Client: The target is the signal peptide containing protein from Theileria equi strain WA, possibly a single domain of it.
Target sequence: MNSVVLISMLVTVQLCYCATSGSYSSSNAVNEEEEEYNHAQKIPVTMDVSNLNPDWFYVESLESGLIDVHSGYFVDEIVDDDDVLWESSEGWRCTHAFIESSSTRTLLVMGFGKGKEYRYQALLKENGEWNEVPMIIASELSIAIGKERVQEQSAAQNIYNA
Starting binder, the first reference: MTDKELEMFEERIEYFAENKPENAGFLKMVILLKAAGANKEQLIKVIDAIDKAIEILESKPPSPTVEEAIEELEEAKEEVEAKL

Co-folded model of the target and the binder:
Amino acid sequence: MNSVVLISMLVTVQLCYCATSGSYSSSNAVNEEEEEYNHAQKIPVTMDVSNLNPDWFYVESLESGLIDVHSGYFVDEIVDDDDVLWESSEGWRCTHAFIESSSTRTLLVMGFGKGKEYRYQALLKENGEWNEVPMIIASELSIAIGKERVQEQSAAQNIYNA
Amino acid sequence: MTDKELEMFEERIEYFAENKPENAGFLKMVILLKAAGANKEQLIKVIDAIDKAIEILESKPPSPTVEEAIEELEEAKEEVEAKL
Repeated sequence: MNSVVLISMLVTVQLCYCATSGSYSSSNAVNEEEEEYNHAQKIPVTMDVSNLNPDWFYVESLESGLIDVHSGYFVDEIVDDDDVLWESSEGWRCTHAFIESSSTRTLLVMGFGKGKEYRYQALLKENGEWNEVPMIIASELSIAIGKERVQEQSAAQNIYNA
Repeated sequence: MTDKELEMFEERIEYFAENKPENAGFLKMVILLKAAGANKEQLIKVIDAIDKAIEILESKPPSPTVEEAIEELEEAKEEVEAKL
């Protein structure tokens, strides 16, 4: 319920942006995408979620956190070692990702941009396989996986101290 | 979420407001994902970080990008407040 509202709000904001361009009939105006005029050419890079390059990515936490792309770069391919998870097409670029991991599974939420449009996709790795999951359950998966990691860390601490 | 992880995330929220307001929609989604695993004390700190980020955006020259970023963060704040 709340997750569906979140996705709908993102789409609504983009539609509202198109309507602000002035005193014309809405269907006749060509909107200029101002931000592209001011950007330097960026270098395409591959995001390997099992080997994140700090020259290209800011990584909040390898276990739970934001993966941000440094401003000189854009991501046109996402992999996990030899597994291709996403490849750019039709001008879409990965702008950010979010990762949540335990010893048994990993949630990856990828954010994609094309001009002023944004799109999200969630993948879950279980038993060595990546599969798409609905964005509406990504929040619940993140909580569950985070709890697994905390429990695993607590169990490991107890064994070490014994 | 540990206290250190929360502190780093708070700093990142502010960084996005200062340097990448065009990505506020994605930041909102990440805030809500991390808030789903936060306790009430942590939610209060996330709300405070969102407020600081909005203040940063409000200090910038007005633009459609900045206005949209403020709207996205206000929406994130409302959703986080609803979890309290």

Consultant: Nothing here is measured: the structures are computed, and each effect comes from comparing how a structure prediction model rates the interfaces.

Client: Take E5Y, E22H and G37F together. What do those three binder positions do beforehand, and what follows?

Consultant: Glu5, on helix 1, only grazes the target's Glu60 and Ser61. Glu22, in the loop after that helix, has no lasting contact, and Gly37, on helix 2, lightly meets target Ile143. By the model, the mutant is much less likely to bind, so the reference stays. The prediction no longer places the binder reliably, so there are no new contacts to read. One possible reason is bulk, since Phe37 is far larger than glycine, but the three replacements cannot be separated.

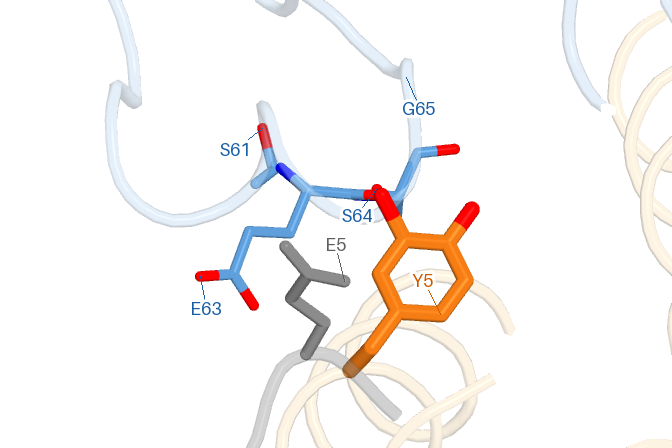
Close-up of E5Y, old side chain gray and new one orange, with target residues Ser61, Glu63, Ser64 and Gly65 in blue. In every panel, a dashed line is a polar contact in that particular model; the text follows the consensus of the predictions, so the two can differ.

Client: Next, M8H on helix 1 with F26V on helix 2. What is being given up?

Consultant: Met8 rests against target Glu60. Phe26 does more: its ring lies among target Leu66, His96, Ala97, Gly111 and Tyr120, and its backbone hydrogen-bonds to Tyr120. The pair is expected to hurt badly, and the reference is unchanged. Again the model settles on no dependable placement. Valine is smaller and lacks an aromatic ring, so it probably fills that site poorly, though M8H may share the blame.

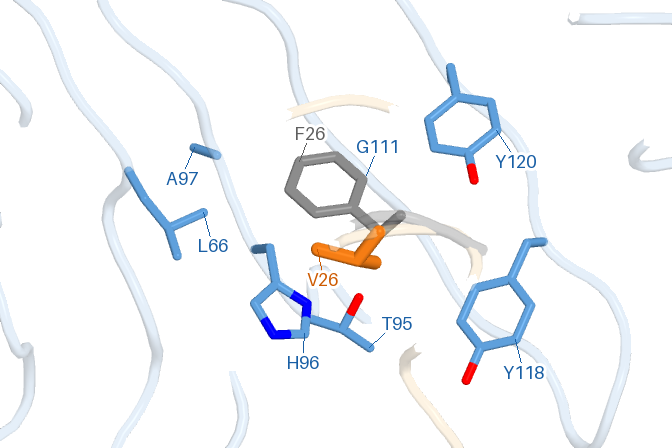
Close-up of F26V, the mutant laid onto the earlier pose, with target residues Leu66, Ala97, Gly111 and Tyr120 among those drawn.

Client: What about M8K, M29L and L33I in one mutant?

Consultant: Met8 still sits by target Glu60. On helix 2, Met29 touches target Tyr120 and Met135, while Leu33 touches Phe98, Ala138 and Ser139. This mutant is more likely to bind, by the model, and becomes the reference. Lys8 now lies against target Glu63 and Ser64. Leu29 keeps both of its neighbors, and Ile33 keeps Phe98 and Ala138. The binder also shifts: its Lys4 pairs with target Glu63 and its Glu5 with target Arg149, while Phe9 lets go of Glu60. Positive charge near Glu63 plausibly contributes, but no single replacement can claim the gain.

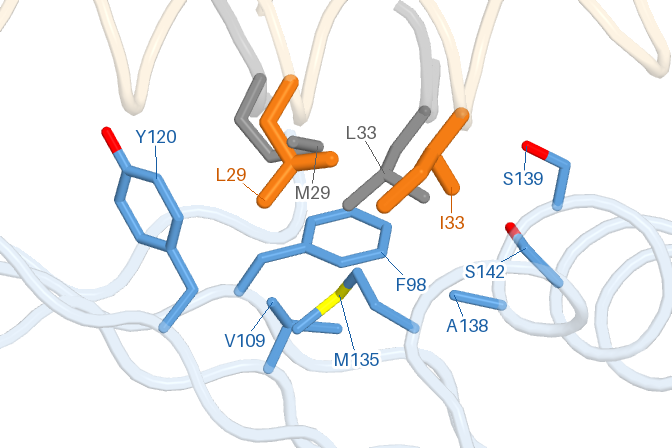
Close-up of M29L and L33I, with target residues Phe98, Tyr120, Met135, Ala138 and Ser139 among those drawn.

Client: Now E5Y again, this time with F26W. Does a larger aromatic suit position 26?

Consultant: In the new reference, Glu5 has its salt bridge with target Arg149. Phe26 touches His96, Ala97, Phe98, Val109, Gly111 and Tyr120, and keeps its backbone hydrogen bond to Tyr120. The double mutant is expected to hurt, though it still gets a readable pose; the reference holds. Trp26 moves toward target Met135, Ala138 and Ser139, leaving His96, Ala97 and Gly111 and losing the backbone bond. Tyr5 has only a faint contact with Asp68, and Lys8 loses Glu63 and Ser64. Tryptophan may simply be too large here, but the lost charge at position 5 could matter too.

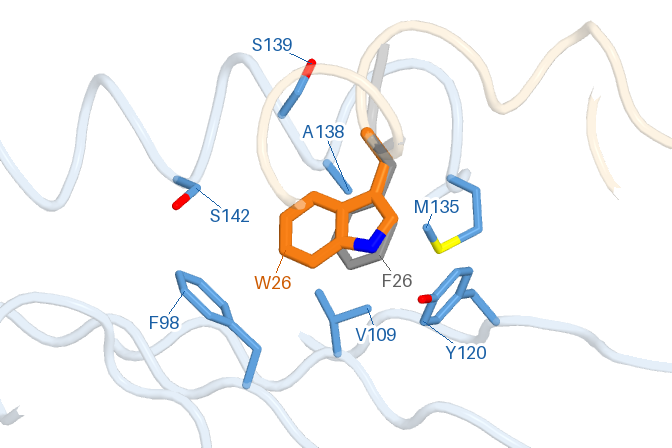
Close-up of F26W, the old binder laid onto the new pose, with target residues Phe98, Val109, Tyr120, Met135, Ala138, Ser139 and Ser142.

Client: Y15F and K20S: one loses a hydroxyl, the other a charge. What happens?

Consultant: Tyr15, on helix 1, lightly touches target Tyr58 and Asp68. Lys20, in the loop between helices 1 and 2, forms a salt bridge with Asp68. Together the replacements make binding much less likely, by the model, and are not kept. No trustworthy pose remains. Serine cannot replace lysine's positive charge beside Asp68, which is a likely part of the loss; the share due to Phe15 is unknown.

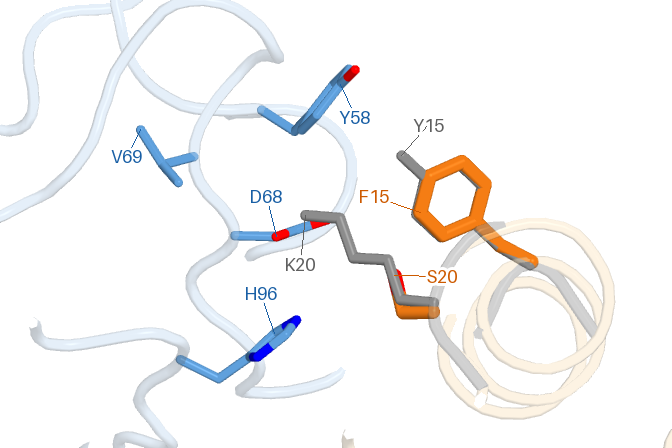
Close-up of Y15F and K20S, the mutant laid onto the earlier pose, with target residues Tyr58, Asp68, Val69 and His96.

Client: Then K8R, which keeps the charge, with F26Q, which swaps an aromatic for a polar chain?

Consultant: Lys8 lies against target Glu63 and Ser64, and Phe26 still occupies its site around His96, Phe98 and Tyr120. A large drop in binding is predicted, and the reference survives. The interface is not placed with any confidence. Glutamine is polar where the neighbors are largely nonpolar or aromatic, which probably counts against it. Whether arginine at position 8 is harmful by itself remains open.

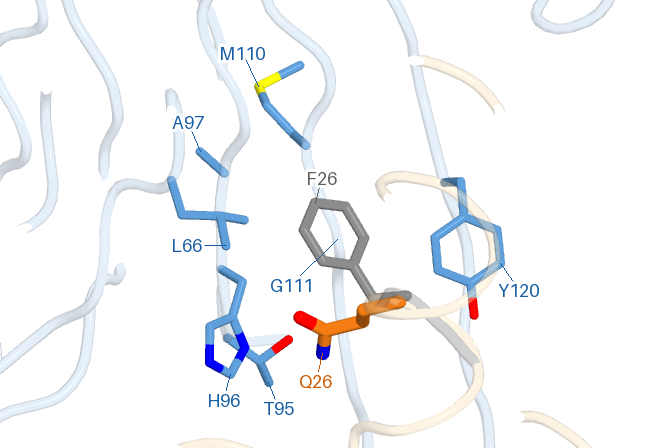
Close-up of F26Q, the mutant laid onto the earlier pose, with target residues Leu66, His96, Ala97, Met110, Gly111 and Tyr120 among those drawn.

Client: E14I, L32G and V46L seem to sit away from the target. Do they matter?

Consultant: Glu14 on helix 1 and Val46 on helix 3 have no lasting contact, and Leu32 on helix 2 only brushes target Ser139. Even so, the trio is expected to help, and it becomes the reference. The new residues touch no more than the old ones did. Elsewhere, Tyr15 gains a hydrogen bond to target Tyr58, while Phe26 loses Val109 and Ile33 loses Ala138. The contacts do not explain the improvement.

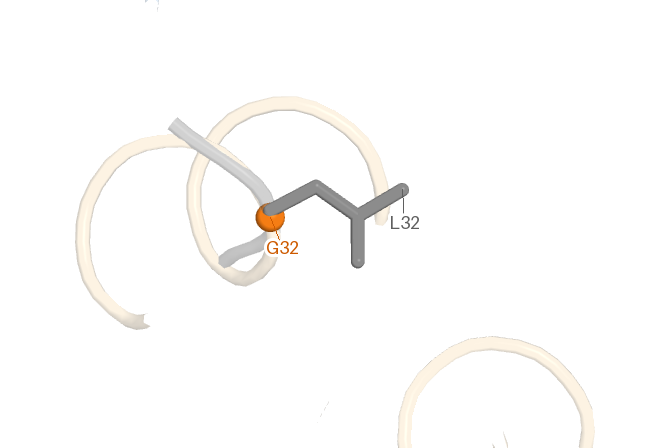
Close-up of L32G, with no target residue near enough to be drawn.

Client: With that reference, consider K4E, K20S and K34L, three lysines replaced at once.

Consultant: Lys4 has a salt bridge with target Glu63. Lys20 has one with Asp68 and also hydrogen-bonds to the backbone of Val69. Lys34, on helix 2, hydrogen-bonds to the backbone of Ser64 and lies against Phe98. By the model, this mutant is far less likely to bind, so it is set aside, with no reliable pose to inspect. Three positive charges vanish near an acidic stretch of target, and Glu4 would put like charge beside Glu63. That fits the loss without ranking the three.

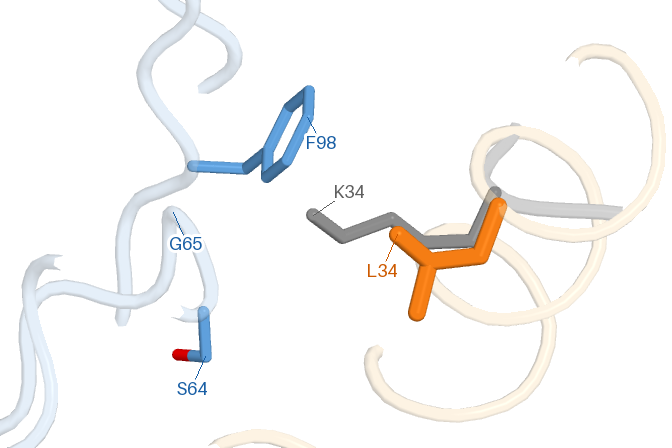
Close-up of K34L, the mutant laid onto the earlier pose, with target residues Ser64, Gly65 and Phe98.

Client: How about F16L on helix 1 with G25H at the start of helix 2?

Consultant: Phe16 rests on target His96, and Gly25 has a slight contact with Tyr120. The model expects this pair to help, and it becomes the reference. Leu16 keeps His96. His25 now lies against target Tyr118 and Tyr120, with hydrogen bonds to Tyr120 from both its side chain and its backbone. Phe26 regains Leu66 and Val109 but gives up its own backbone bond to Tyr120. An aromatic, polar histidine suits two tyrosines, a plausible source of the gain, though Leu16 may add to it.

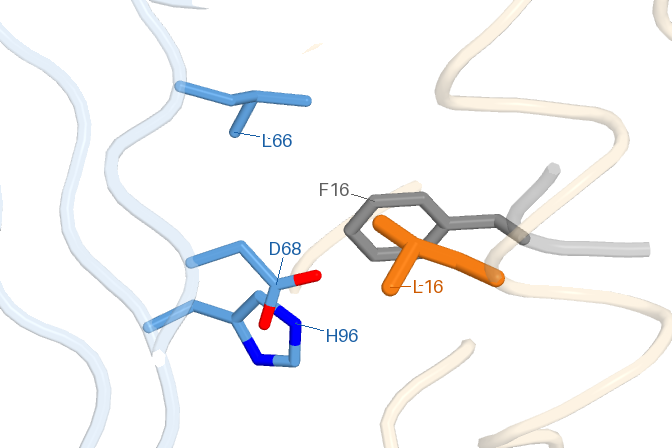
Close-up of F16L, with target residues Leu66, Asp68 and His96.

Client: Moving to the other helices, what do E41D and E72H do?

Consultant: Glu41, on helix 3, has no steady contact; Glu72, on helix 4, just reaches target Tyr118. Predicted binding is about the same, and the reference is kept. Asp41 still meets nothing, and His72 still only grazes Tyr118. With so little contact before or after, there is little to gain or lose.

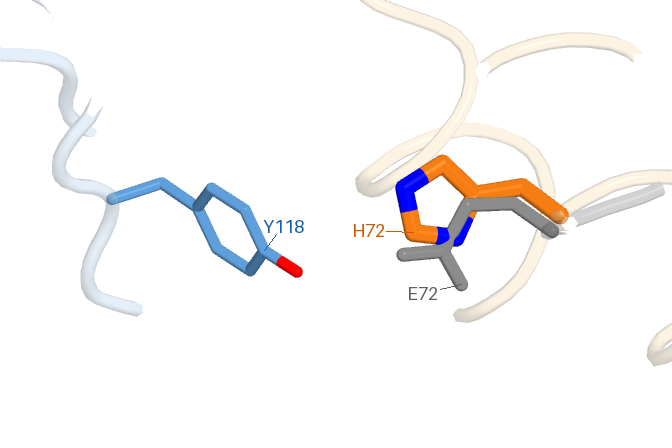
Close-up of E72H, with target residue Tyr118.

Client: E72H returns with E74K and K83R, all on helix 4. Any different?

Consultant: Glu72 has that same slight touch on Tyr118, while Glu74 and Lys83 have no lasting target contact. The model sees essentially no change, and the reference remains. His72 behaves as before, and Lys74 and Arg83 stay clear of the target. Changing charge this far from the interface seems to matter little.

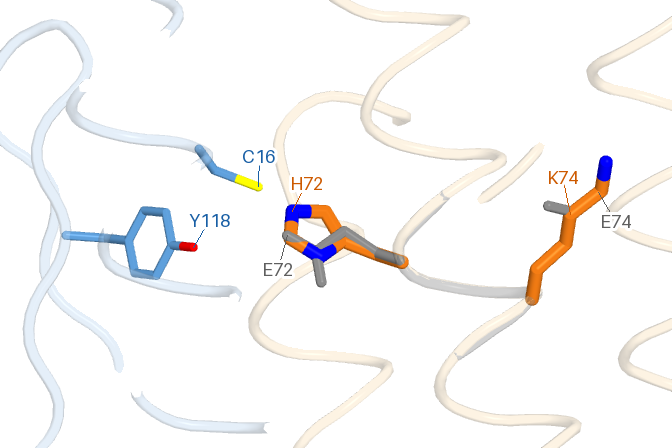
Close-up of E72H and E74K, the old binder laid onto the new pose, with target residues Cys16 and Tyr118.

Client: And E74K with E79K, two charge reversals on that helix?

Consultant: Neither glutamate has a steady target contact. The mutant is expected to bind about as well as the reference, which is not replaced. Both lysines also stay free of the target, consistent with a surface that takes no part in binding.

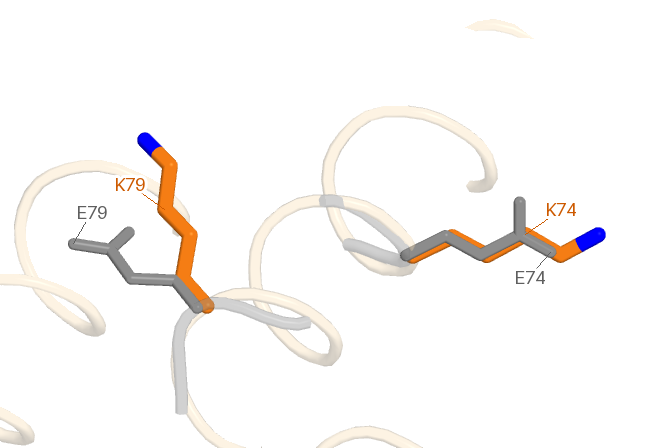
Close-up of E74K and E79K, with no target residue near enough to be drawn.

Client: Back on helix 2, what of H25M and G37Y?

Consultant: His25 holds target Tyr118 and Tyr120, and Gly37 lightly meets Ile143. Predicted binding falls sharply, leaving the reference in place. Tyr37 actually gains hydrogen bonds to target Glu100 and Arg149 and touches Gly146 and Val150. Met25, however, finds no steady contact, and the pose shifts: Lys8 loses Ser64, Leu16 loses His96, and Asn23 loses its hydrogen bond to His96. Methionine cannot hydrogen-bond as histidine does, and the bulk of Tyr37 may drive the shift; the two effects are not separated.

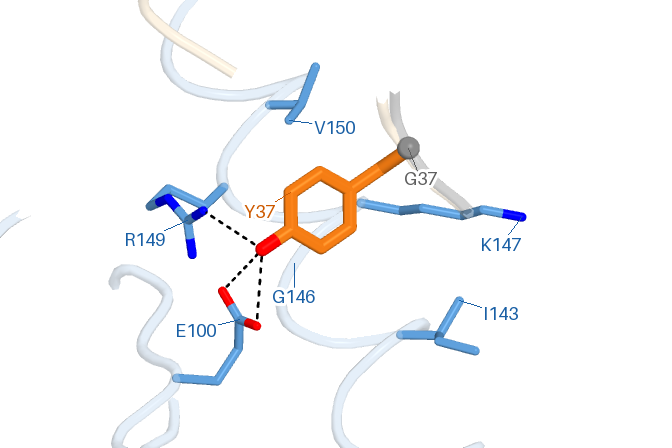
Close-up of G37Y, the old binder laid onto the new pose, with target residues Glu100, Ile143, Gly146, Lys147, Arg149 and Val150.

Client: What about F9L, L16F and L29M, the last two restoring the starting residues?

Consultant: Phe9, on helix 1, touches target Ser64 and Leu66; Leu16 touches His96; Leu29 touches Tyr120 and Met135. The trio is expected to hurt a great deal, and the reference stands. Leu9 keeps only a trace of Ser64. Phe16 adds Leu66 and Asp68, and Met29 adds Val109, yet His25 loses its side-chain bond to Tyr120 and Lys34 its bond to the Ser64 backbone. Leucine's smaller, non-aromatic side chain at position 9 may be part of the cause, but the contacts do not settle it.

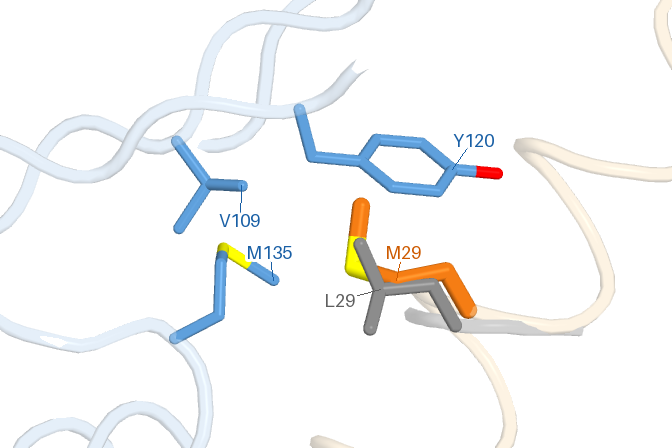
Close-up of L29M, with target residues Val109, Tyr120 and Met135.

Client: Consider K20E with G37D, then: two acidic residues.

Consultant: Lys20 has its salt bridge with Asp68 and its bond to the Val69 backbone; Gly37 has only its light touch on Ile143. By the model, binding becomes much less likely, and the reference is retained. Glu20 hydrogen-bonds to target His96 instead, and Asp37 rests against Ile143. Leu16 and Asn23 lose contacts with His96. Glu20 carries the same charge as Asp68, a likely penalty, while Asp37 puts a charge against a nonpolar isoleucine.

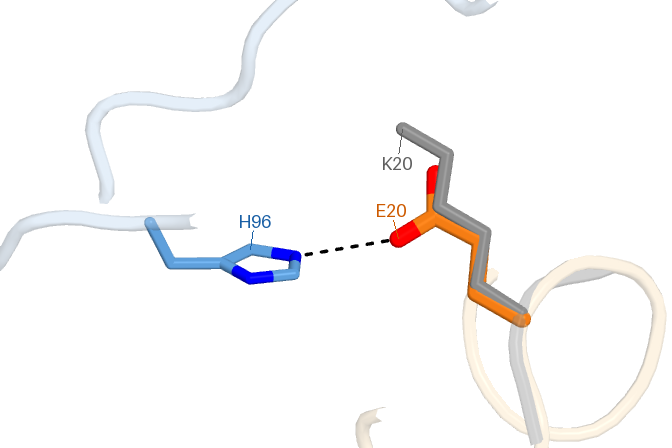
Close-up of K20E, the old binder laid onto the new pose, with target residue His96.

Client: N23F in the loop and L29Q on helix 2: what do they change?

Consultant: Asn23 touches and hydrogen-bonds to target His96, and Leu29 lies against Tyr120 and Met135. The model predicts a severe loss, so the reference is not displaced. Phe23 touches Thr95 and His96 but has no hydrogen bond, while Gln29 keeps Tyr120 and drops Met135. Losing a polar partner at one site and a nonpolar one at the other fits the result, in unknown proportions.

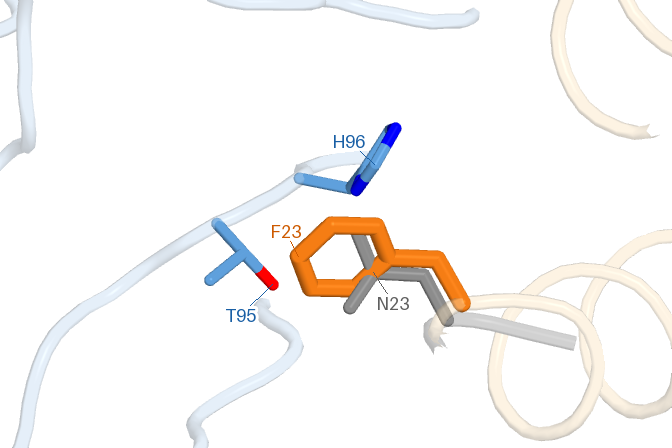
Close-up of N23F, with target residues Thr95 and His96.

Client: Which design is the overall best, and what does this target want from a binder?

Consultant: The best is the mutant that brings in F16L and G25H on top of the earlier gains. The model rates it far more likely to bind than the starting design.
Final binder: MTDKELEKFEERIIYLAENKPENAHFLKLVIGIKAAGANKEQLIKLIDAIDKAIEILESKPPSPTVEEAIEELEEAKEEVEAKL

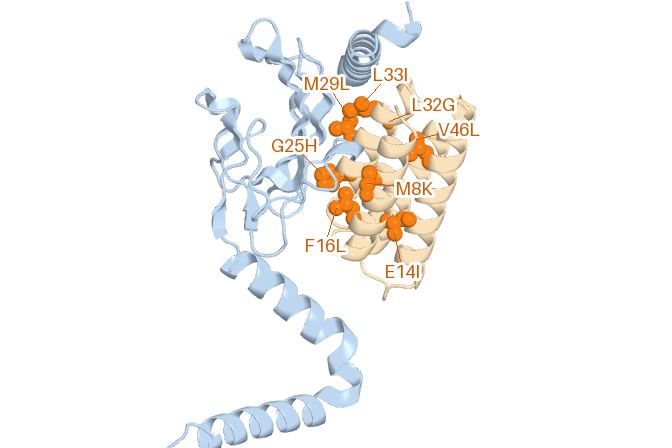
The whole final complex, target pale blue and binder pale orange, with side chains that differ from the start as orange spheres.

The predictions favor positive charge facing the target's acidic patch: Lys4 and Lys8 near Glu63, Arg12 and Lys20 at Asp68. Lys20 has the steadiest support, since both serine and glutamate there coincide with large losses. Lys34 also belongs to this edge, through the Ser64 backbone and Phe98.

On helix 2, they favor phenylalanine at position 26, among Leu66, His96, Phe98 and Tyr120. Valine, tryptophan and glutamine all accompany losses, with tryptophan's the mildest. Nonpolar side chains suit positions 29 and 33, near Tyr120, Met135, Phe98 and Ala138. Histidine at 25 suits Tyr118 and Tyr120, and asparagine at 23 suits His96.

What to avoid is acid or lost charge at position 20, a polar chain at 26 and, probably, anything larger than glycine at 37, where phenylalanine, tyrosine and aspartate all come with large losses. The tested sites on helix 4 look free to vary. Every mutant combines replacements, so these remain leanings rather than isolated effects, and whether any of these designs really binds is unknown.